The target is a RusA family crossover junction endodeoxyribonuclease from Nitrospirota.

Target sequence: MSAQELFLTLPIPPSINHQYATVNGRRILSSKGRHYKTTVAQLIMSTLTSSSLRSVLLENLHTHTLTLSVWFYFTSALRRDIDGGLKIAQDAICNAMEINDNRITTLHLYKAIDKDSPRMECALSIVQSSPLSRQKRKTAQRQSSQPSHFPFHRTRQ

Starting minibinder: MPRLRFIKEPPPEIRRLMERIGRYMLENFGDDAEVYLDLKGAYEDERGNELIEIDVRRRPRRQ

In silico complex, binder last:
Amino acid sequence: MSAQELFLTLPIPPSINHQYATVNGRRILSSKGRHYKTTVAQLIMSTLTSSSLRSVLLENLHTHTLTLSVWFYFTSALRRDIDGGLKIAQDAICNAMEINDNRITTLHLYKAIDKDSPRMECALSIVQSSPLSRQKRKTAQRQSSQPSHFPFHRTRQ
Amino acid sequence: MPRLRFIKEPPPEIRRLMERIGRYMLENFGDDAEVYLDLKGAYEDERGNELIEIDVRRRPRRQ
Repeated sequence: MSAQELFLTLPIPPSINHQYATVNGRRILSSKGRHYKTTVAQLIMSTLTSSSLRSVLLENLHTHTLTLSVWFYFTSALRRDIDGGLKIAQDAICNAMEINDNRITTLHLYKAIDKDSPRMECALSIVQSSPLSRQKRKTAQRQSSQPSHFPFHRTRQ
Repeated sequence: MPRLRFIKEPPPEIRRLMERIGRYMLENFGDDAEVYLDLKGAYEDERGNELIEIDVRRRPRRQ
């Protein structure tokens, strides 16, 4: 946990067809969609409560423009609708954080196959550095003194 | 009316995905917003996983 980034590991969201139901021409959140949002909120609250940096992190996340980075780890290539899962995850995170979605001005999306551990890793961070620096800091402090604009792997460790 | 604009024309195979993401982000910016999409990188790692970095910016407030 850092003072500039909230990192979460979430379950894969339900597909678009299962997130919402149509009732009398209106789209409403399904029971699976509601459960997903509740799960995300609980994970966020648990993460924030356990962090000694929570006050500084919240201040940063509420006062800066934001980057949302999302790593989707699917069980197979057939799970292809990453933009559908993005919306419900972003809504859930922003709702729990009490942040207006319009503050997210940069989006980094990653798609991978991990049959053994399907999941969605999310990072909500302030806009000041490239996502390349984040990968290096998360795994090791082998900090390069140069700007992070080289090609590199974005998979988590 | 909200519009999607590409800073650089992306490869055709990625463009459709970026348009869907851009329209989703427009829902967050309001009716007078323009959304600019910039493909910063599209890579494959050694396992064939797709890595797509998209910078999404709204146009500054207009008069």

Every structure and binding outcome described here is a computational prediction, not a measurement.

## Round 1: Glu53Asp and Val56Ser

Glu53Asp and Val56Ser both alter the binder's third strand. The starting design, which is the first working design, has no reliable placement on the target, so its contacts are unknown. Together the substitutions likely make a poorer binder, and the placement stays uncertain. Aspartate and serine both favor strands less than the residues they replace, so either could be responsible. Neither is kept.

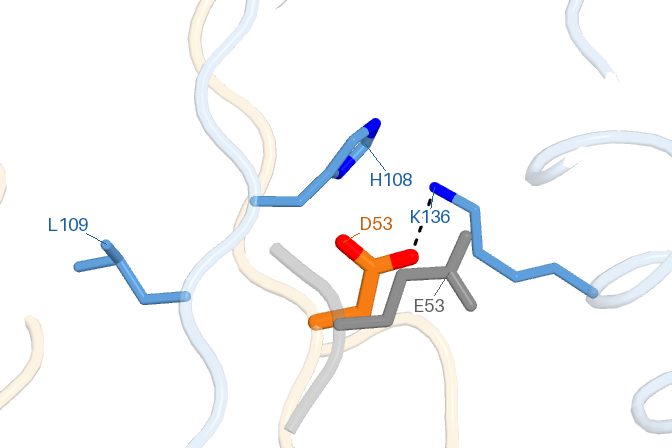
Glu53Asp near target His108, Leu109 and Lys136, with the old binder overlaid on the new pose; the old side chain is gray, the new one orange and target residues blue. In every panel, a dashed line is a polar contact in that particular model; the discussion ignores those that don't recur across predictions.

## Round 2: Ile21Lys

Ile21Lys puts a charge in the binder's first helix, replacing a hydrophobic residue with no assignable partner. Carrying it, the binder is predicted to bind less well than the working design, which stands. There is still no dependable pose, so the loss of useful nonpolar packing is only a possible explanation.

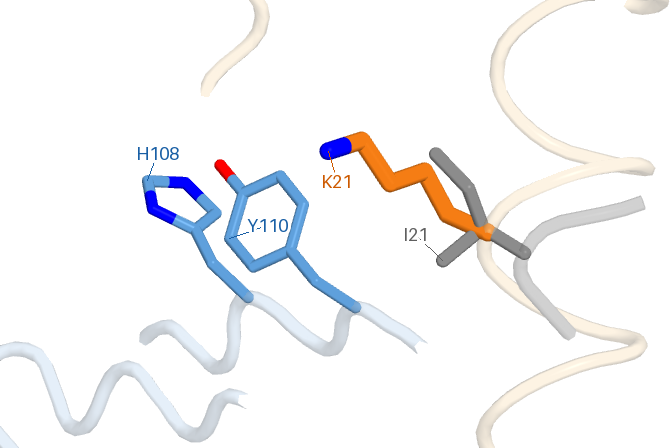
Ile21Lys near target His108 and Tyr110, with the old binder overlaid on the new pose.

## Round 3: Arg20Met and Ile54Val

Arg20Met removes a charge from the first helix, and Ile54Val trims a side chain on the third strand. Neither original residue has known contacts. Should both be made, recognition of the target is expected to deteriorate, so they are set aside. The modelled complex is too uncertain to show which one matters.

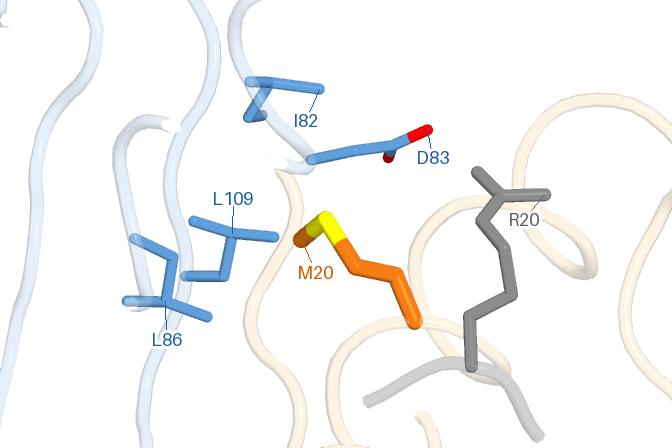
Arg20Met with target Ile82, Asp83, Leu86 and Leu109.

## Round 4: Tyr24Glu

Tyr24Glu exchanges an aromatic residue of the first helix, its partners still undefined, for an acid. The result is likely on par with the working design and is not adopted. Since neither version settles on the target, the tie says little about what this position prefers.

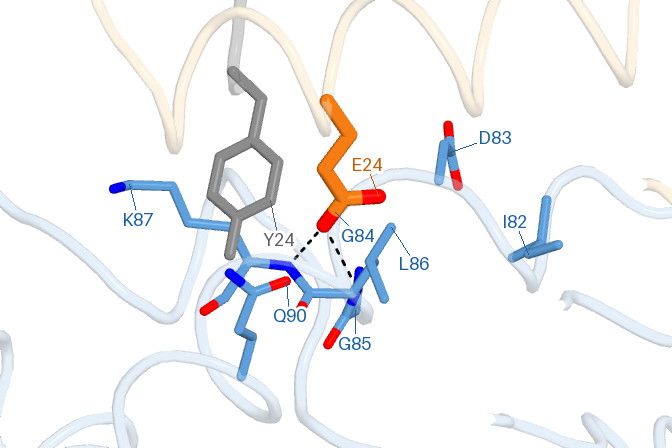
Tyr24Glu with target Asp83, Leu86, Lys87, Gln90 and their neighbors.

## Round 5: Ile54Tyr

Ile54Tyr places a large ring on the third strand, where the isoleucine's contacts remain unresolved. With it, predicted binding is impaired relative to the working design, and isoleucine stays. The ring may fit poorly, but there is no trustworthy pose to confirm that.

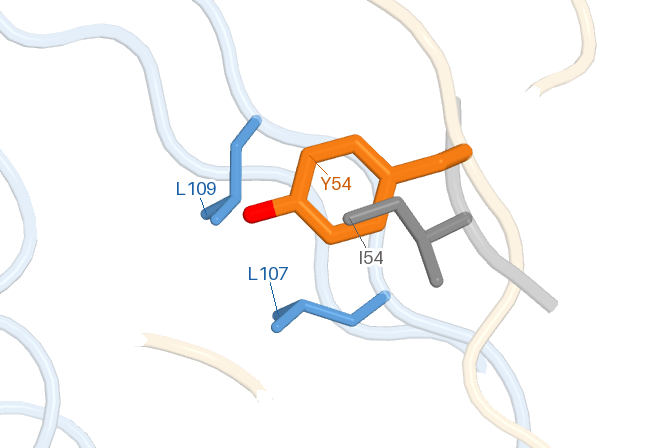
Ile54Tyr with target Leu107 and Leu109.

## Round 6: Asp55Gln

Asp55Gln replaces a short acid on the third strand, again without assigned contacts, with a longer, neutral amide. Once it is made, recognition is predicted to improve, and this becomes the working design.

The binder now takes a defined position, with its Gln55 hydrogen bonding to and resting against His108 on a target strand. Glutamine's longer reach and greater comfort in a strand may both help.

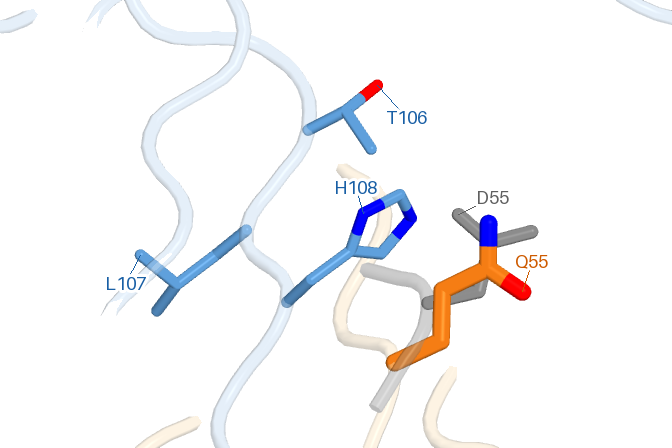
Asp55Gln with target Thr106, Leu107 and His108, the old binder overlaid on the new pose.

## Round 7: Asp45Val and Glu53Lys

Asp45Val changes a second-strand residue that only grazes target Phe152. Glu53Lys reverses the charge of a third-strand residue that hydrogen bonds to and lies against target Tyr110. The pair likely gives a far poorer binder than the working design and is dropped.

The variant can no longer be placed reliably. Losing the bond to Tyr110 is a plausible cause, since lysine cannot accept a hydrogen bond as glutamate does, but the two effects cannot be separated.

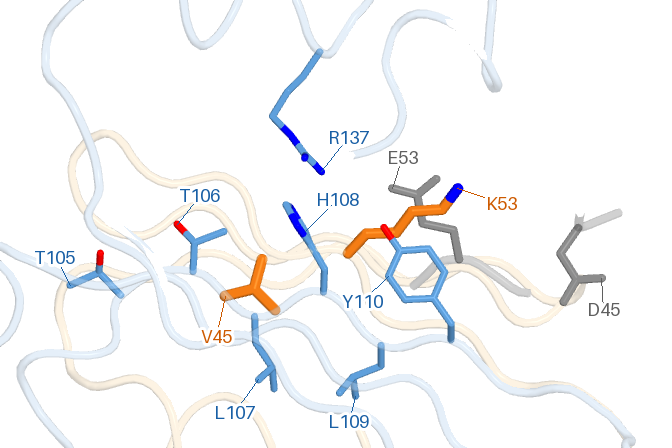
Glu53Lys and Asp45Val overlaid on the earlier pose, with target Thr105 through Tyr110 and Arg137.

## Round 8: Leu51Ile

Leu51Ile moves the branch point of a third-strand side chain that touches target Trp71, Tyr110 and Ala112. Carrying it, the binder is essentially unchanged in predicted binding, and the working design keeps leucine.

Ile51 touches only Tyr110, but the binder shifts and its Arg58 gains a hydrogen bond to the backbone of target Asn102. The gain may offset the lost packing.

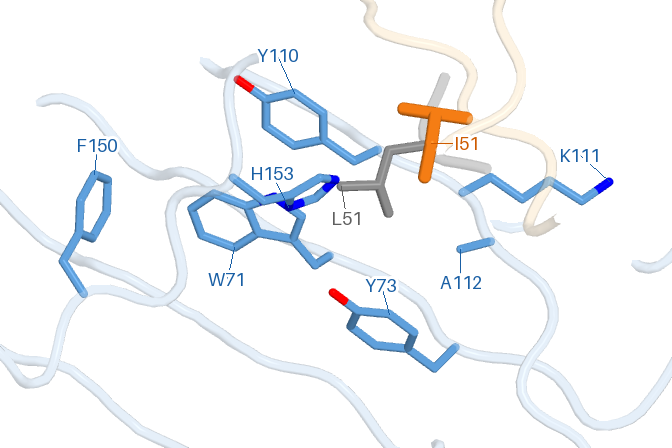
Leu51Ile with target residues including Trp71, Tyr73, Tyr110 and Ala112.

## Round 9: Tyr24Arg and Arg47Glu

Tyr24Arg replaces a helix residue lying against target Leu86, Lys87 and Gln90. Arg47Glu reverses a loop charge that touches target Phe152 and sits near the likewise positive target Arg119. Should both be made, recognition is expected to deteriorate, so the working design stands.

No dependable pose remains. Relieving charge repulsion would ordinarily help, so the contacts offer no clear explanation, and neither substitution can be blamed alone.

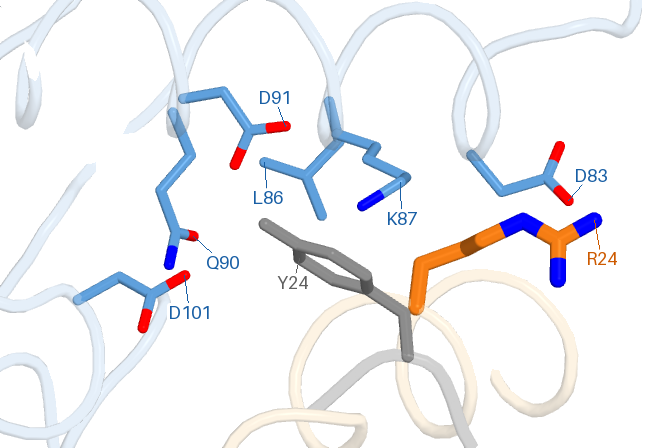
Tyr24Arg overlaid on the earlier pose, with target residues including Asp83, Leu86, Lys87 and Gln90.

## Round 10: Glu50Pro

Glu50Pro falls early in the third strand, where glutamate only brushes target Lys111 and Ala112. This is likely a better binder, and it becomes the working design.

Pro50 rests against target Tyr110 in a shifted pose. Binder Leu51 gains a backbone hydrogen bond with target Leu109, while binder Asn28 and Phe29 reach target Asn102 and Thr105, respectively. Proline may help by stiffening the backbone and offering a compact nonpolar surface to the aromatic ring.

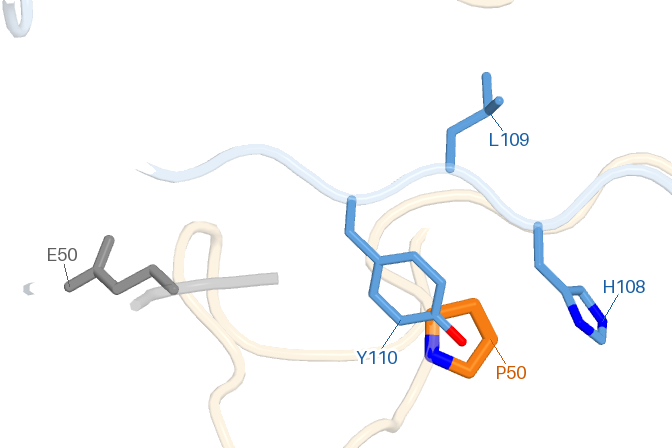
Glu50Pro with target His108, Leu109 and Tyr110, the old binder overlaid on the new pose.

## Round 11: Phe29Leu

Phe29Leu shrinks a first-helix residue that contacts target Asn102 and Thr105. With leucine there, the binder is predicted to bind more weakly than the working design, and the substitution is discarded.

Leu29 keeps Asn102 but misses Thr105, and as the pose moves, binder Asn28 loses Asn102. Leucine may be too short to hold this part of the helix against the target.

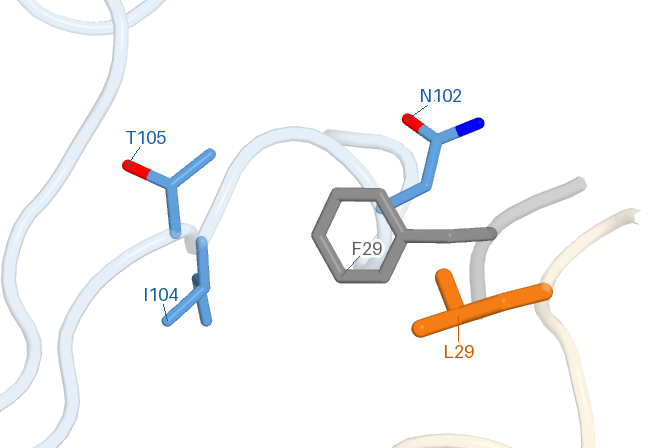
Phe29Leu with target Asn102, Ile104 and Thr105.

## Round 12: Leu17Arg

Leu17Arg adds a positive charge to the first helix, where leucine touches target Ile82 and Asp83. If it is made, recognition is expected to continue largely unaltered, and the working design stays as it is.

Arg17 forms salt bridges with target Asp81 and Asp83 but approaches the positive target Arg79. In the shifted pose, binder Asp45 hydrogen bonds to target Trp71 and joins binder Asn49 against target Tyr110. However, binder Pro50 leaves Tyr110, and binder Leu51 loses its backbone bond with target Leu109. Gains and losses appear to cancel.

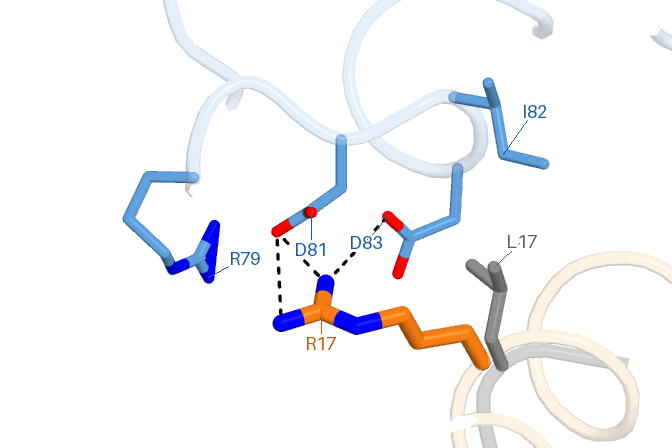
Leu17Arg with target Arg79, Asp81, Ile82 and Asp83.

## Round 13: Tyr24Arg

Tyr24Arg now comes alone, replacing a tyrosine that contacts target Lys87 and Gln90 and hydrogen bonds to target Asp91. The variant is likely a better binder and takes over as the working design.

Arg24 forms a salt bridge with target Asp83, hydrogen bonds to its backbone and lies along Lys87. The pose adjusts, bringing binder Met25 onto target Thr106 and binder Leu51 onto target Tyr110, while binder Leu17 leaves Asp83. Pairing with the acid probably drives the gain. The contrast with round 9 could reflect either Arg47Glu there or Pro50 here.

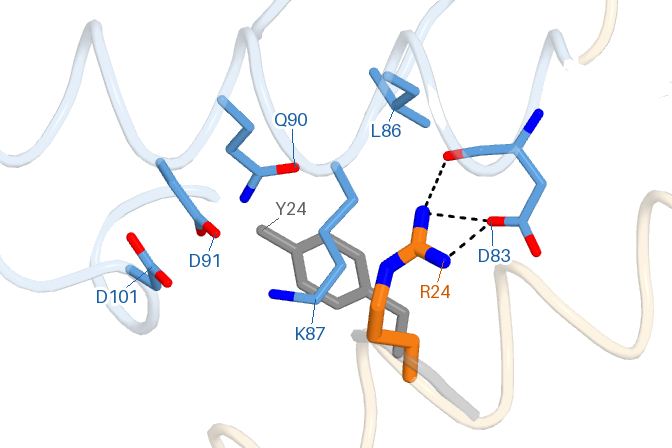
Tyr24Arg with target residues including Asp83, Lys87, Gln90 and Asp91.

## Round 14: Leu17Arg

Leu17Arg returns with Arg24 in place and the leucine touching only target Ile82. Carrying it, the binder is severely impaired in predicted binding relative to the working design, so leucine is retained.

The complex loses its defined pose. Binder Arg20 and Arg24 already pair with target Asp83, so another arginine on that helix face may add mostly repulsion while sacrificing nonpolar contact. That would explain why it is tolerated in round 12, before Arg24 arrives.

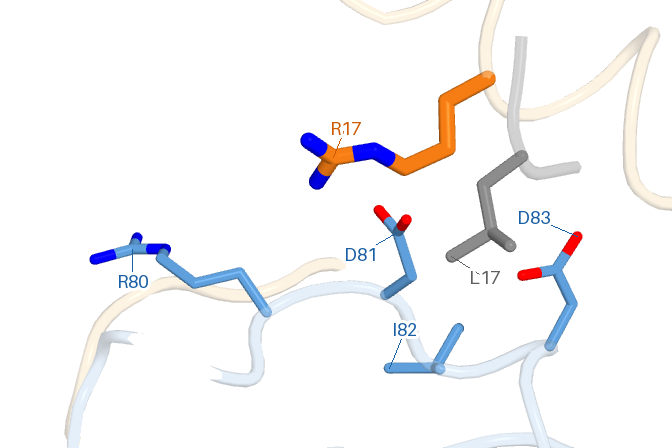
Leu17Arg with target Arg80, Asp81, Ile82 and Asp83.

## Round 15: Arg20Pro and Leu51His

Arg20Pro replaces a helix residue salt-bridged to target Asp83, and Leu51His replaces a strand residue nestled against target His108 and Tyr110. Should both be made, recognition is predicted to deteriorate sharply, and neither goes forward.

No reliable placement emerges. Proline removes the charge and can disrupt a helix, while histidine makes a hydrophobic contact more polar. Either or both could account for the loss.

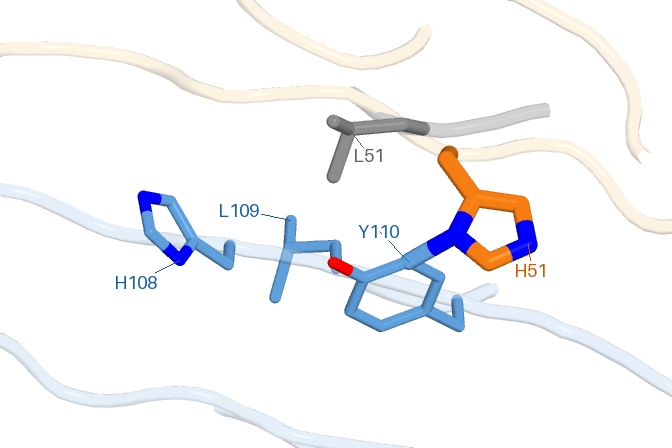
Leu51His with target His108, Leu109 and Tyr110.

## Round 16: Phe29Arg and Leu39Tyr

Phe29Arg changes the helix residue touching target Asn102 and Thr105. Leu39Tyr changes a second-strand residue with no consistent target contact. Together they likely make a better binder, and both enter the working design.

Arg29 lies against Asn102 and hydrogen bonds to it, while Tyr39 finds no steady partner. As the pose shifts, binder Arg20 gains a salt bridge with target Asp81, and binder Leu17 and Pro50 meet target Asp83 and Ile113, respectively. Binder Met25 loses its packing against target Thr106, as does binder Asn28 against target Asp101 and Asn102. A long polar side chain may suit Asn102, but Tyr39 could also contribute through the fold.

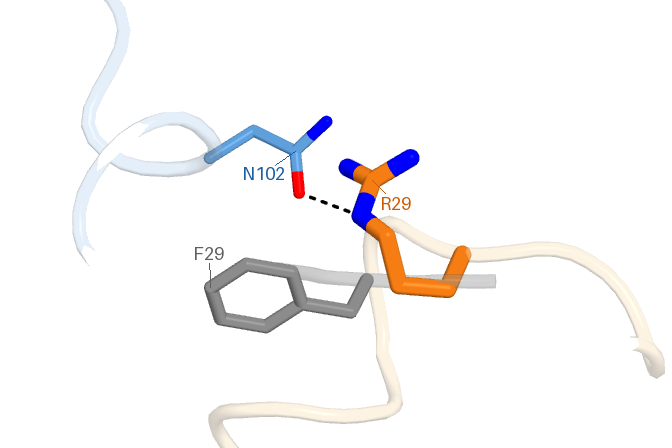
Phe29Arg with target Asn102, the old binder overlaid on the new pose.

## Round 17: Ala42Val and Val56Ile

Ala42Val enlarges a second-strand residue with no lasting target contact. Val56Ile enlarges a third-strand residue that touches target Leu107 and shares a backbone hydrogen bond with it. With both, the binder is improved in predicted binding and becomes the working design.

Ile56 keeps the backbone bond but not the packing, and Val42 gains no steady partner, so the contacts do not explain the improvement. A better-supported binder sheet is one possibility.

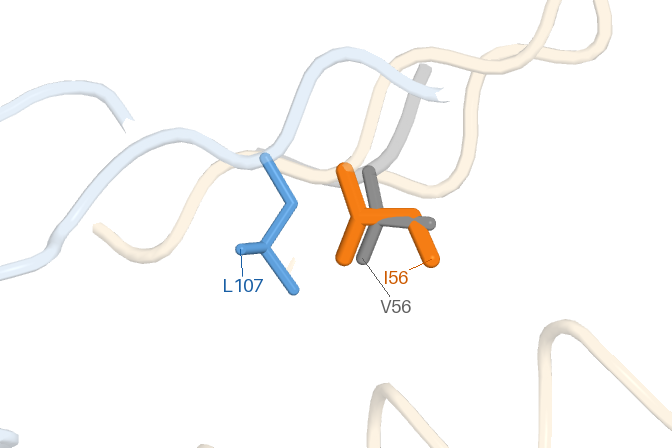
Val56Ile with target Leu107.

## Round 18: Gly41Tyr

Gly41Tyr adds a bulky ring to the second strand, where glycine has no regular contact with the target. If it is made, recognition is expected to deteriorate, so the working design keeps glycine.

Tyr41 does not engage the target either, yet the pose moves. Binder Arg29 gains hydrogen bonds to the backbone of target Asn102 and Ile104, and binder Val42 meets target Tyr110. Meanwhile binder Met25 leaves target Thr105, and binder Asn49 and Pro50 leave target Ile113. The ring may disturb the binder's own packing at a cost the new bonds do not repay.

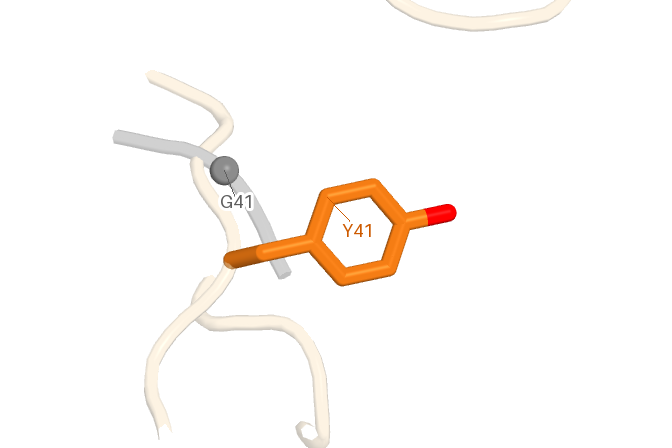
Gly41Tyr, with the old binder overlaid on the new pose and no target residue close enough to draw.

## The final design

The best design overall is that of round 17, predicted to bind far better than the start and with a well-defined interface. It carries Tyr24Arg, Phe29Arg, Leu39Tyr, Ala42Val, Glu50Pro, Asp55Gln and Val56Ile.

Final sequence: MPRLRFIKEPPPEIRRLMERIGRRMLENRGDDAEVYLDYKGVYEDERGNPLIEIQIRRRPRRQ

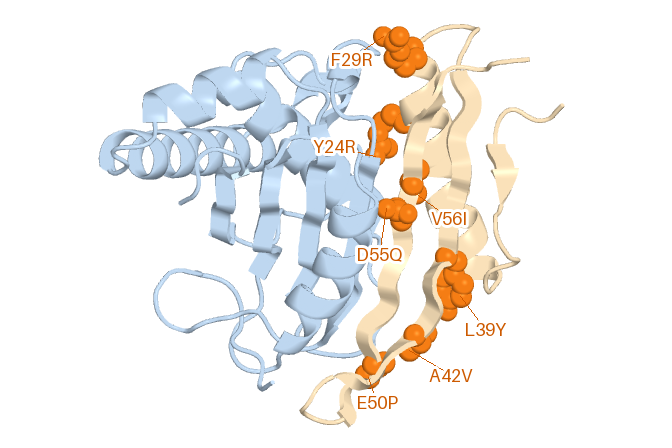
The whole final complex, with the target pale blue, the binder pale orange and side chains that differ from the start as orange spheres.

## What this target wants from a binder

The predictions favor a binder strand that pairs with the target's own. Binder Ile52, Ile54, Ile56 and Arg58 make backbone hydrogen bonds with target Lys111, Leu109, Leu107 and Thr105, respectively. Along that strand, the models favor proline at 50 against target Ile113, an aliphatic residue at 51 against target Tyr110 and Ala112, and glutamine rather than aspartate at 55 against target His108. Glutamate at 53 suits its place beside target Tyr110, where it forms a salt bridge with target Arg137.

The binder's first helix supplies the rest. Arginines at 20 and 24 pair with target Asp83, and Arg20 also reaches target Asp81. Nonpolar side chains sit alongside them: Leu17 on target Ile82, Ile21 on target Leu86, and Met25 on target Thr105 and Leu107. Binder Asn28 adds a hydrogen bond to target Asp101. At 29, phenylalanine fares better than leucine. Arginine there is supported only together with Tyr39, and it is not among the final design's steady contacts.

The predictions argue against lysine at 21, tyrosine at 41 or 54, and arginine at 17 once 20 and 24 are both arginine, although the results at 21 and 54 come from designs without a settled pose. Proline at 20, histidine at 51 and replacement of Glu53 also look risky, but each is seen only alongside another substitution. New salt bridges or hydrogen bonds do not guarantee better predicted binding when packing or strand pairing is lost elsewhere.